# Mutating a minibinder against MazF

The target is the bacterial mRNA interferase MazF: MKRGDVVLVSGKGDYGKSRPAVVVQADYFAEYLGSLTVVPFTSDVASEISIRVTIEANAANGLREKSQLMTDKIQTYPRAKVFGPIGTLEADQMVQLDRALIVFLQLAATLFASSPTVPLSSQGTDP

The starting design is a 70-residue minibinder: HKNYSMPEQLANNALYLALVIAGTRPSDFSEKEQQEIKDKIVEEFSKTGKILEAVEEGEKYIRKLVKERQ

The site is largely helical. Binder helix 1 lies along a stretch of the target from Arg99 to Phe112, while helix 3 meets target Ser50, Gln96, Arg99, Ala100 and Val103. All mutations are in the binder. Every structure and outcome here is a prediction, with no experimental measurement behind it.

## 1. R25N, F45Y

Loop residue Arg25 rests on target Phe112, and Phe45 in helix 2 on target Ser50. What do these replacements do?

Prediction: The pair is about neutral and is not kept. Both contacts persist, and Tyr45 adds a hydrogen bond to target Ser50 without evident net benefit.

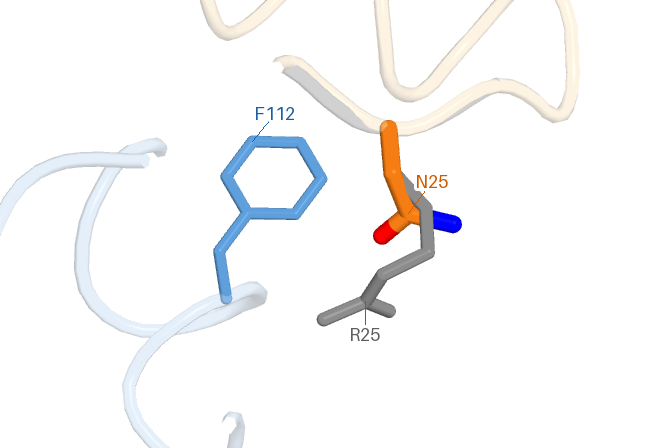
R25N beside target Phe112, with the old side chain gray, the new one orange and the target blue. Throughout, dashed lines are the polar contacts of just the one model drawn; a bond that most other predictions lack is treated as absent in the text.

## 2. Y16H, V42A, I51V, E56D

Tyr16 in helix 1 covers target Ala108, Ala109 and Phe112, and binder Ile51 in helix 3 touches target Ser50 and Val103. Val42 and Glu56 lack steady contacts. How does this combination fare?

Prediction: It ranks higher and becomes the best design so far. His16 keeps the same partners, Ala42 has none, and Asp56 grazes target Arg99. Val51 sits against target Ser50 and Ile51, forming a backbone-to-backbone hydrogen bond with the serine, and binder Leu17 gains target Val103. The smaller valine may let the backbones approach, though this trial cannot assign credit.

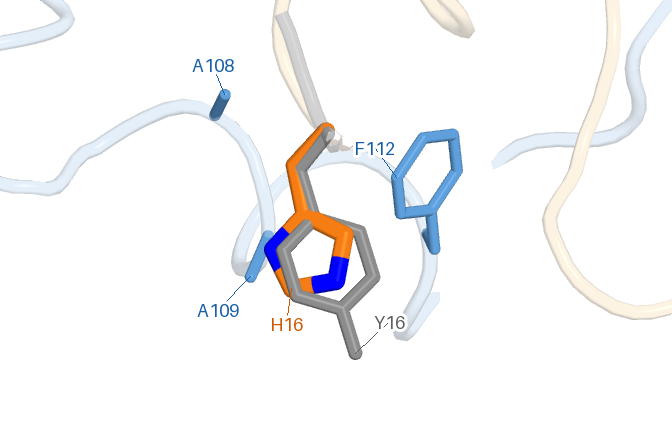
Y16H with target Ala108, Ala109 and Phe112.

## 3. L10T, S30Q

Leu10 in helix 1 only brushes target Ser50 and Val103, and loop residue Ser30 has no steady partner. Do they matter?

Prediction: The variant ranks far lower, with no reliable binding pose. The contacts do not explain this, though threonine may destabilize the helix.

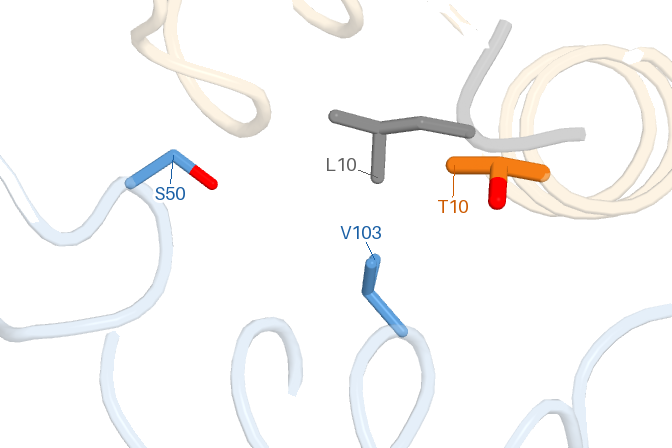
L10T with target Ser50 and Val103.

## 4. Y4M, I21Q, K50L, L52Q

Ile21 in helix 1 touches target Arg99, and Leu52 in helix 3 lies against target Gln96, Arg99 and Ala100. In the binder's loops, Tyr4 grazes target Glu48, and Lys50 skims target Ser47, Ile49, Ser50 and Gln68. What follows from changing them?

Prediction: The set is strongly deleterious, and its placement is uncertain. Losing leucine's nonpolar packing is one possible cause among several.

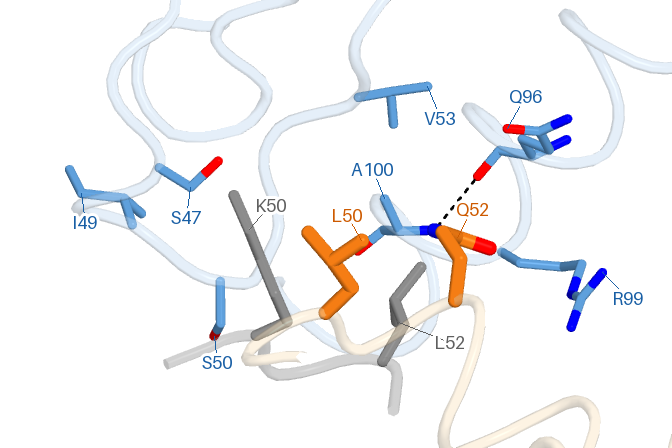
L52Q and K50L with target residues including Ser50, Gln96, Arg99 and Ala100.

## 5. I21E

What if Ile21, lying against target Arg99, takes a negative charge?

Prediction: Predicted affinity is higher, and the mutation is kept. Glu21 retains the packing and adds a salt bridge to target Arg99. Binder Asp56 now bridges to that arginine too, and Leu19 reaches target Phe112. Glutamate probably suits this spot because its carbon stem can touch the arginine while its tip pairs with the charge.

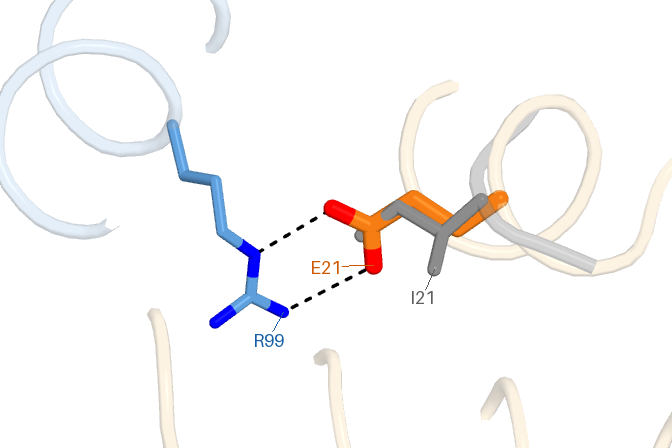
I21E with target Arg99.

## 6. N13S, E21Q, P26S, V55D

Asn13 in helix 1 hydrogen-bonds to the backbone of target Val103 and touches target Gln106. Glu21 pairs with target Arg99, which Val55 grazes, and loop residue Pro26 meets target Phe112. How do these substitutions compare?

Prediction: They are severely damaging, leaving no dependable pose. Glutamine cannot form the salt bridge and Ser13 may be too short for its hydrogen bond, but the effects are not separable.

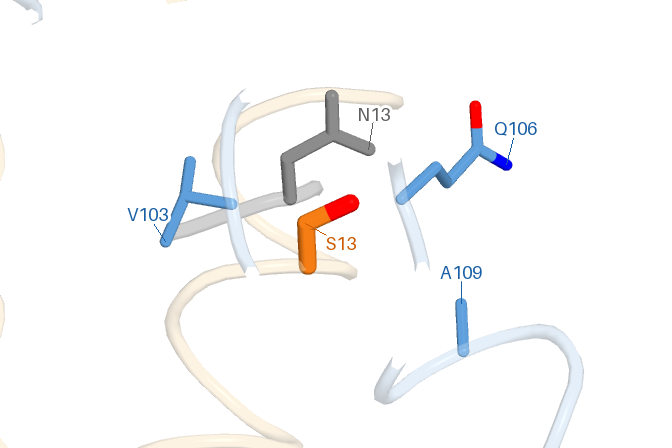
N13S with target Val103, Gln106 and Ala109.

## 7. V51A

Binder Val51 bonds to the backbone of target Ser50 and touches target Ile51. What does trimming it do?

Prediction: The design ranks lower. Ala51 makes only glancing contacts and loses the hydrogen bond, while Leu17 loses target Val103 and Leu52 loses target Gln96. Alanine seems too small to seat this region.

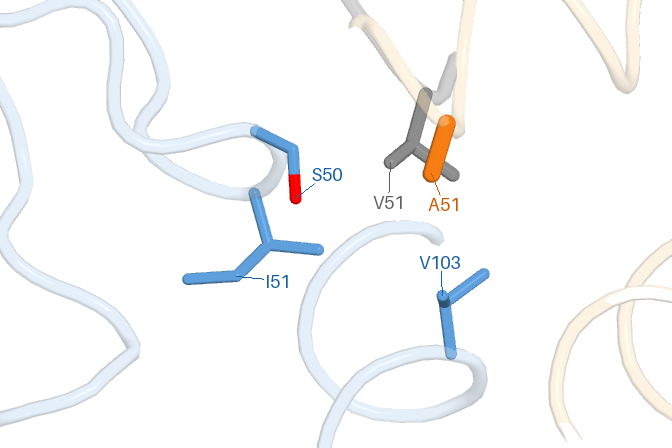
V51A with target Ser50, Ile51 and Val103.

## 8. V20I, V51I

Val20 in helix 1 fits against target Leu111 and Phe112, and Val51 against target Ser50 and Ile51. What if each gains a carbon?

Prediction: Predicted affinity is much lower. Ile20 trades target Leu111 for Ala108, and position 51 loses its backbone bond. Leu17 and Phe45 lose target Val103 and Ser50, respectively. The extra bulk may push the surfaces apart.

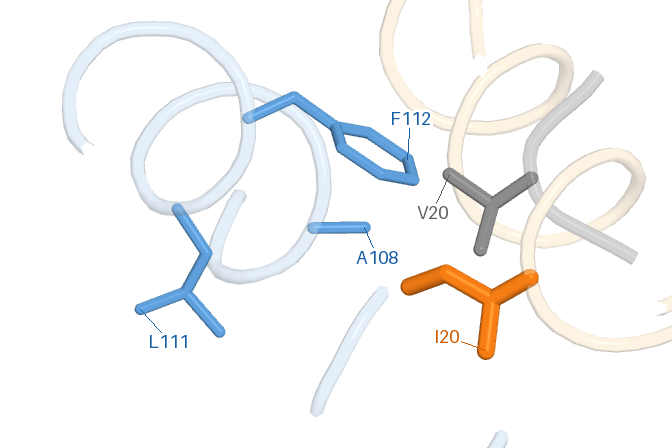
V20I with target Ala108, Leu111 and Phe112.

## 9. H16L, L52M

His16 contacts target Ala108, Ala109 and Phe112, while Leu52 contacts target Gln96, Arg99 and Ala100. How do these nonpolar replacements perform?

Prediction: They rank far lower. Leu16 keeps the same partners, Met52 exchanges target Gln96 for Val103, and Leu19 loses target Phe112. Such modest shifts hardly explain so large a drop.

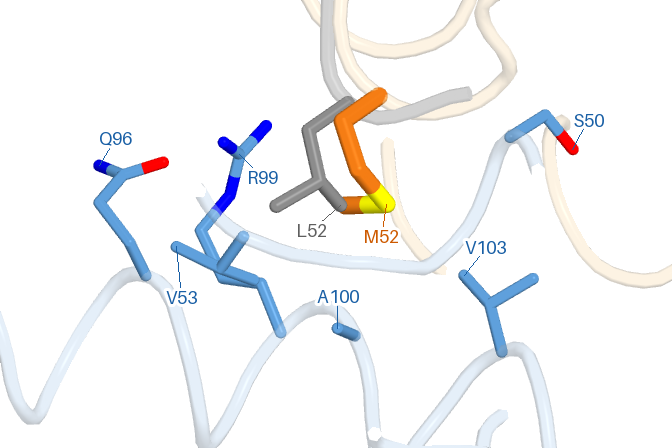
L52M with target residues including Gln96, Arg99, Ala100 and Val103.

## 10. K50E, D56A

Binder Lys50 skims the target loop around Ser47 and Ile49, and Asp56 pairs with target Arg99. What comes of altering these charges?

Prediction: The change is highly deleterious, and no pose is trustworthy. Alanine cannot make the salt bridge, and Glu50 may be repelled by target Glu48.

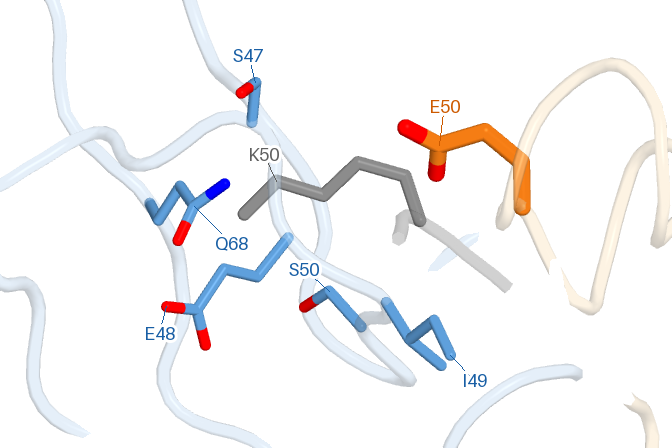
K50E with target Ser47, Glu48, Ile49, Ser50 and Gln68.

## 11. H16Y, E21I

His16 lies on the target's Phe112 patch, and Glu21 pairs with target Arg99. What if both revert?

Prediction: The double reversion ranks far lower. Both keep their packing partners and binder Gln9 gains a hydrogen bond to target Gln106, but the Glu21 salt bridge disappears and Leu17 loses target Val103. Given trial 5, the missing charge probably contributes.

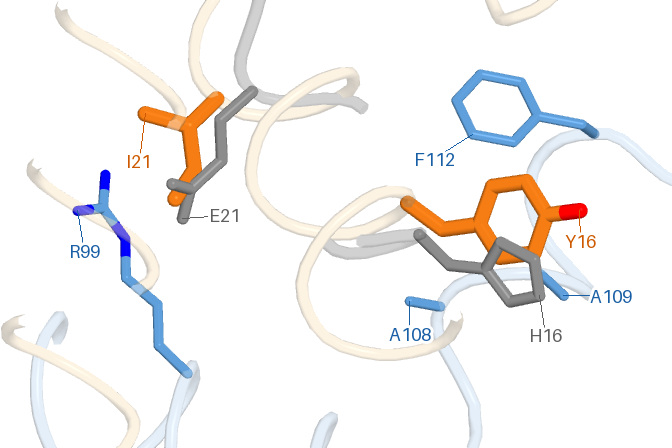
H16Y and E21I with target Arg99, Ala108, Ala109 and Phe112.

## 12. L17K, L52F

Leu17 in helix 1 nestles among target Arg99, Ile102 and Val103, and Leu52 against target Gln96, Arg99 and Ala100. What do a charge and a ring bring?

Prediction: They are very damaging, and the binder cannot be placed reliably. Lysine likely clashes with a nonpolar patch bordered by arginine, and phenylalanine may be too bulky.

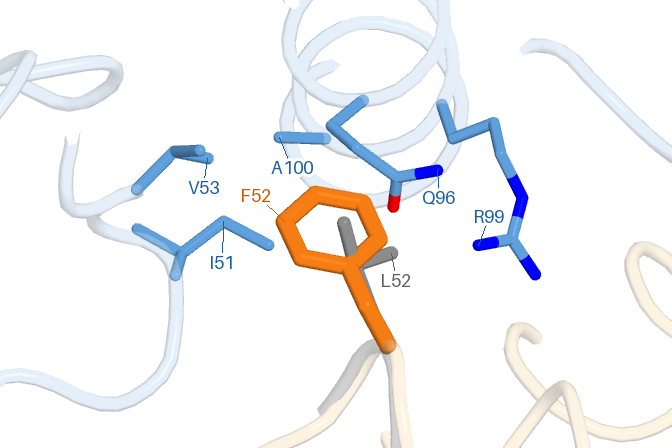
L52F with target Ile51, Val53, Gln96, Arg99 and Ala100.

## 13. V51I

Val51 holds the backbone of target Ser50 and touches target Ile51. What does isoleucine do on its own?

Prediction: It is deleterious. Binder Ile51 touches target Ser50 and Val103 without the hydrogen bond, and Leu17 loses target Val103. Since alanine also ranks lower, valine's intermediate size appears to fit best. The larger drop in trial 8 suggests that V20I carries its own cost.

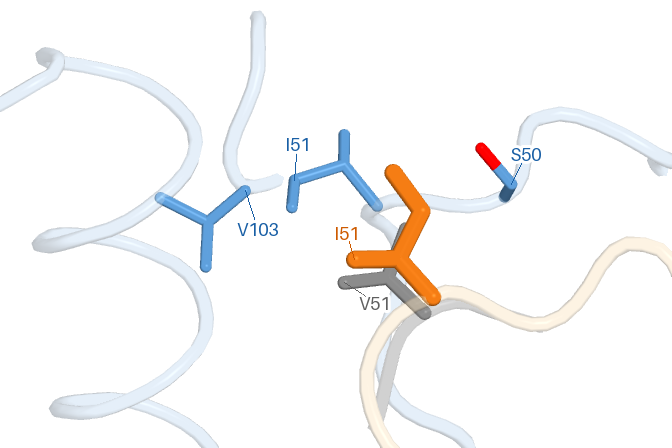
V51I with target Ser50, Ile51 and Val103.

## 14. L19F, E21V, P26A, L52G

Leu19 and Pro26 touch target Phe112, while Glu21 and Leu52 both engage target Arg99. Where does this variant rank?

Prediction: Far lower, with its pose unresolved. Valine removes a charge, and glycine removes a packing side chain and may loosen helix 3, so several causes are plausible.

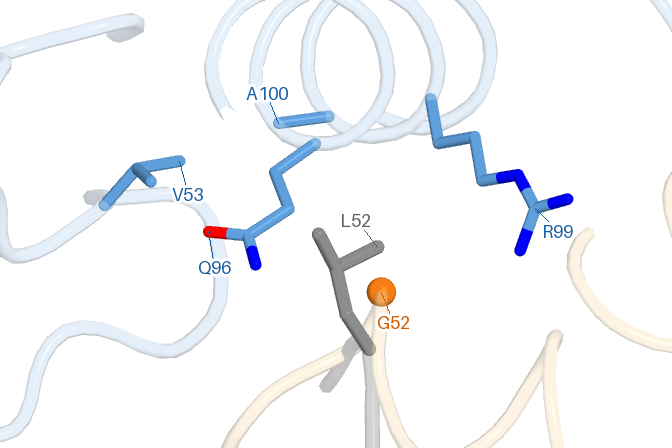
L52G with target Val53, Gln96, Arg99 and Ala100.

## 15. E44K, E53K

Glu44 in helix 2 and Glu53 in helix 3 have no steady target partners. Does reversing their charges matter?

Prediction: The pair is beneficial and is carried forward. Neither lysine makes a steady contact, and Asn13 loses its hydrogen bond to target Val103. Contacts do not explain the gain, though longer-range electrostatics might.

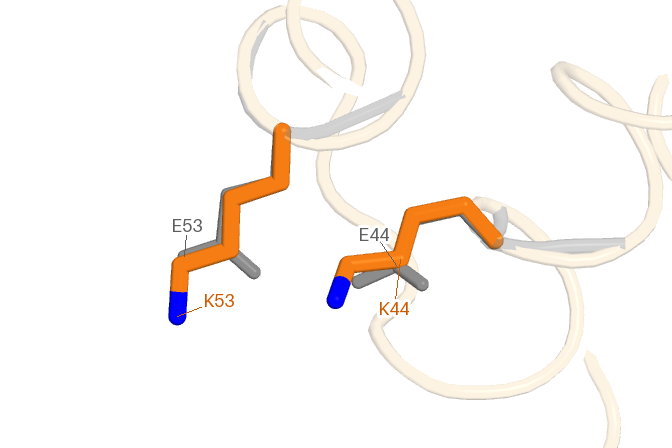
E44K and E53K, with no target residue near enough to draw.

## 16. L17F, E33V

Leu17 sits among target Arg99, Ile102 and Val103, whereas Glu33 in helix 2 lacks a steady contact. What is the effect of replacing both?

Prediction: Predicted affinity is far lower, and no convincing pose emerges. The ring may overfill leucine's space, although E33V could also disturb the fold.

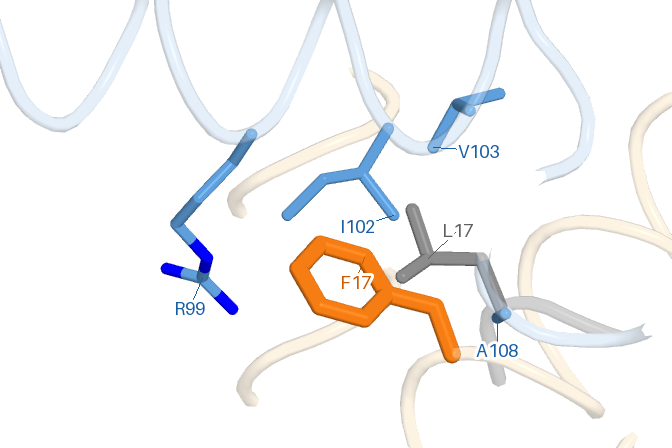
L17F with target Arg99, Ile102, Val103 and Ala108.

## 17. Q9G, L15M, I41A, K67A

Gln9 in helix 1 now hydrogen-bonds to target Gln106. Binder Leu15, Ile41 and Lys67, one in each helix, have no steady partners. How does this set do?

Prediction: It is advantageous and becomes the best design so far. The hydrogen bond goes, and none of the new residues steadily touches the target, so the contacts leave the gain unexplained.

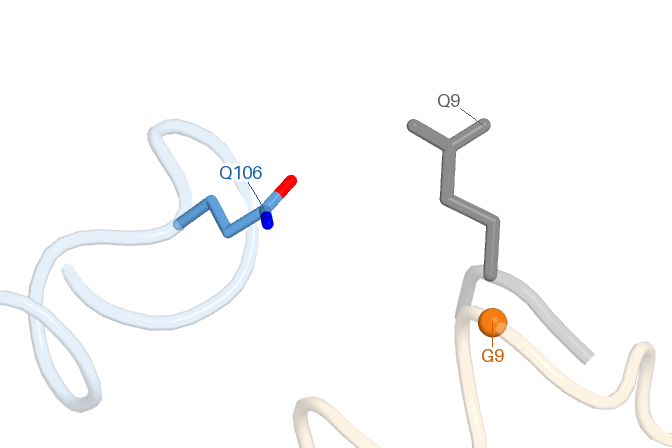
Q9G with target Gln106.

## 18. K2E, L17F, V51D, D56L

Loop residue Lys2 now forms a salt bridge with target Glu48, as Asp56 does with target Arg99. Leu17 and Val51 both touch target Val103 and other partners. What happens when all four change?

Prediction: The variant ranks far lower and has no credible pose. Neither salt bridge can form, and Phe17 and Asp51 probably disrupt nonpolar packing.

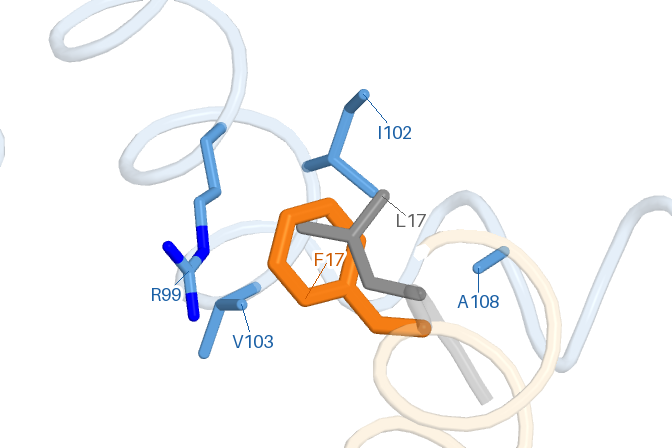
L17F with target Arg99, Ile102, Val103 and Ala108.

## What the predictions favor

The overall best design comes from trial 17 and ranks far higher than the start. It carries Q9G, L15M, Y16H, I21E, I41A, V42A, E44K, I51V, E53K, E56D and K67A.

Its sequence is: HKNYSMPEGLANNAMHLALVEAGTRPSDFSEKEQQEIKDKAAEKFSKTGKVLKAVDEGEKYIRKLVAERQ

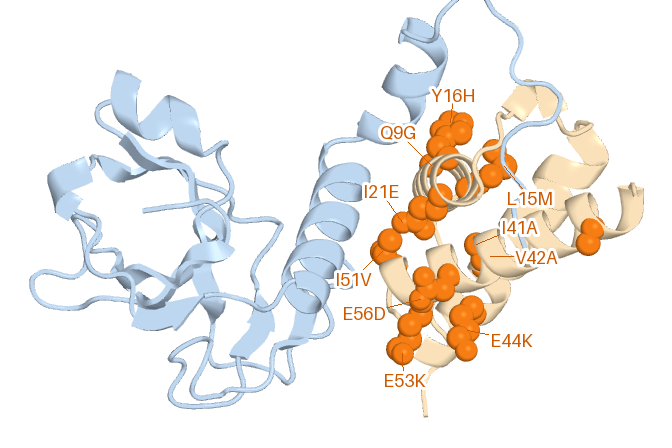
The final complex, with the target pale blue, the binder pale orange and side chains that differ from the start as orange spheres.

The predictions favor acidic residues around target Arg99: Glu21, which is tested alone, and probably Asp56. They also favor valine over alanine or isoleucine at binder position 51, where the backbone bonds to target Ser50.

Medium-sized aliphatic side chains carry the central packing, with Leu17 on target Ile102 and Val103, Val20 on target Leu111 and Phe112, and Leu52 on target Gln96, Arg99 and Ala100. Binder His16, Arg25 and Pro26 surround target Phe112, and Lys2 pairs with target Glu48.

The predictions argue against removing the acids near target Arg99, or putting bulkier or polar residues into the aliphatic patch, though most of that evidence comes from combined mutations.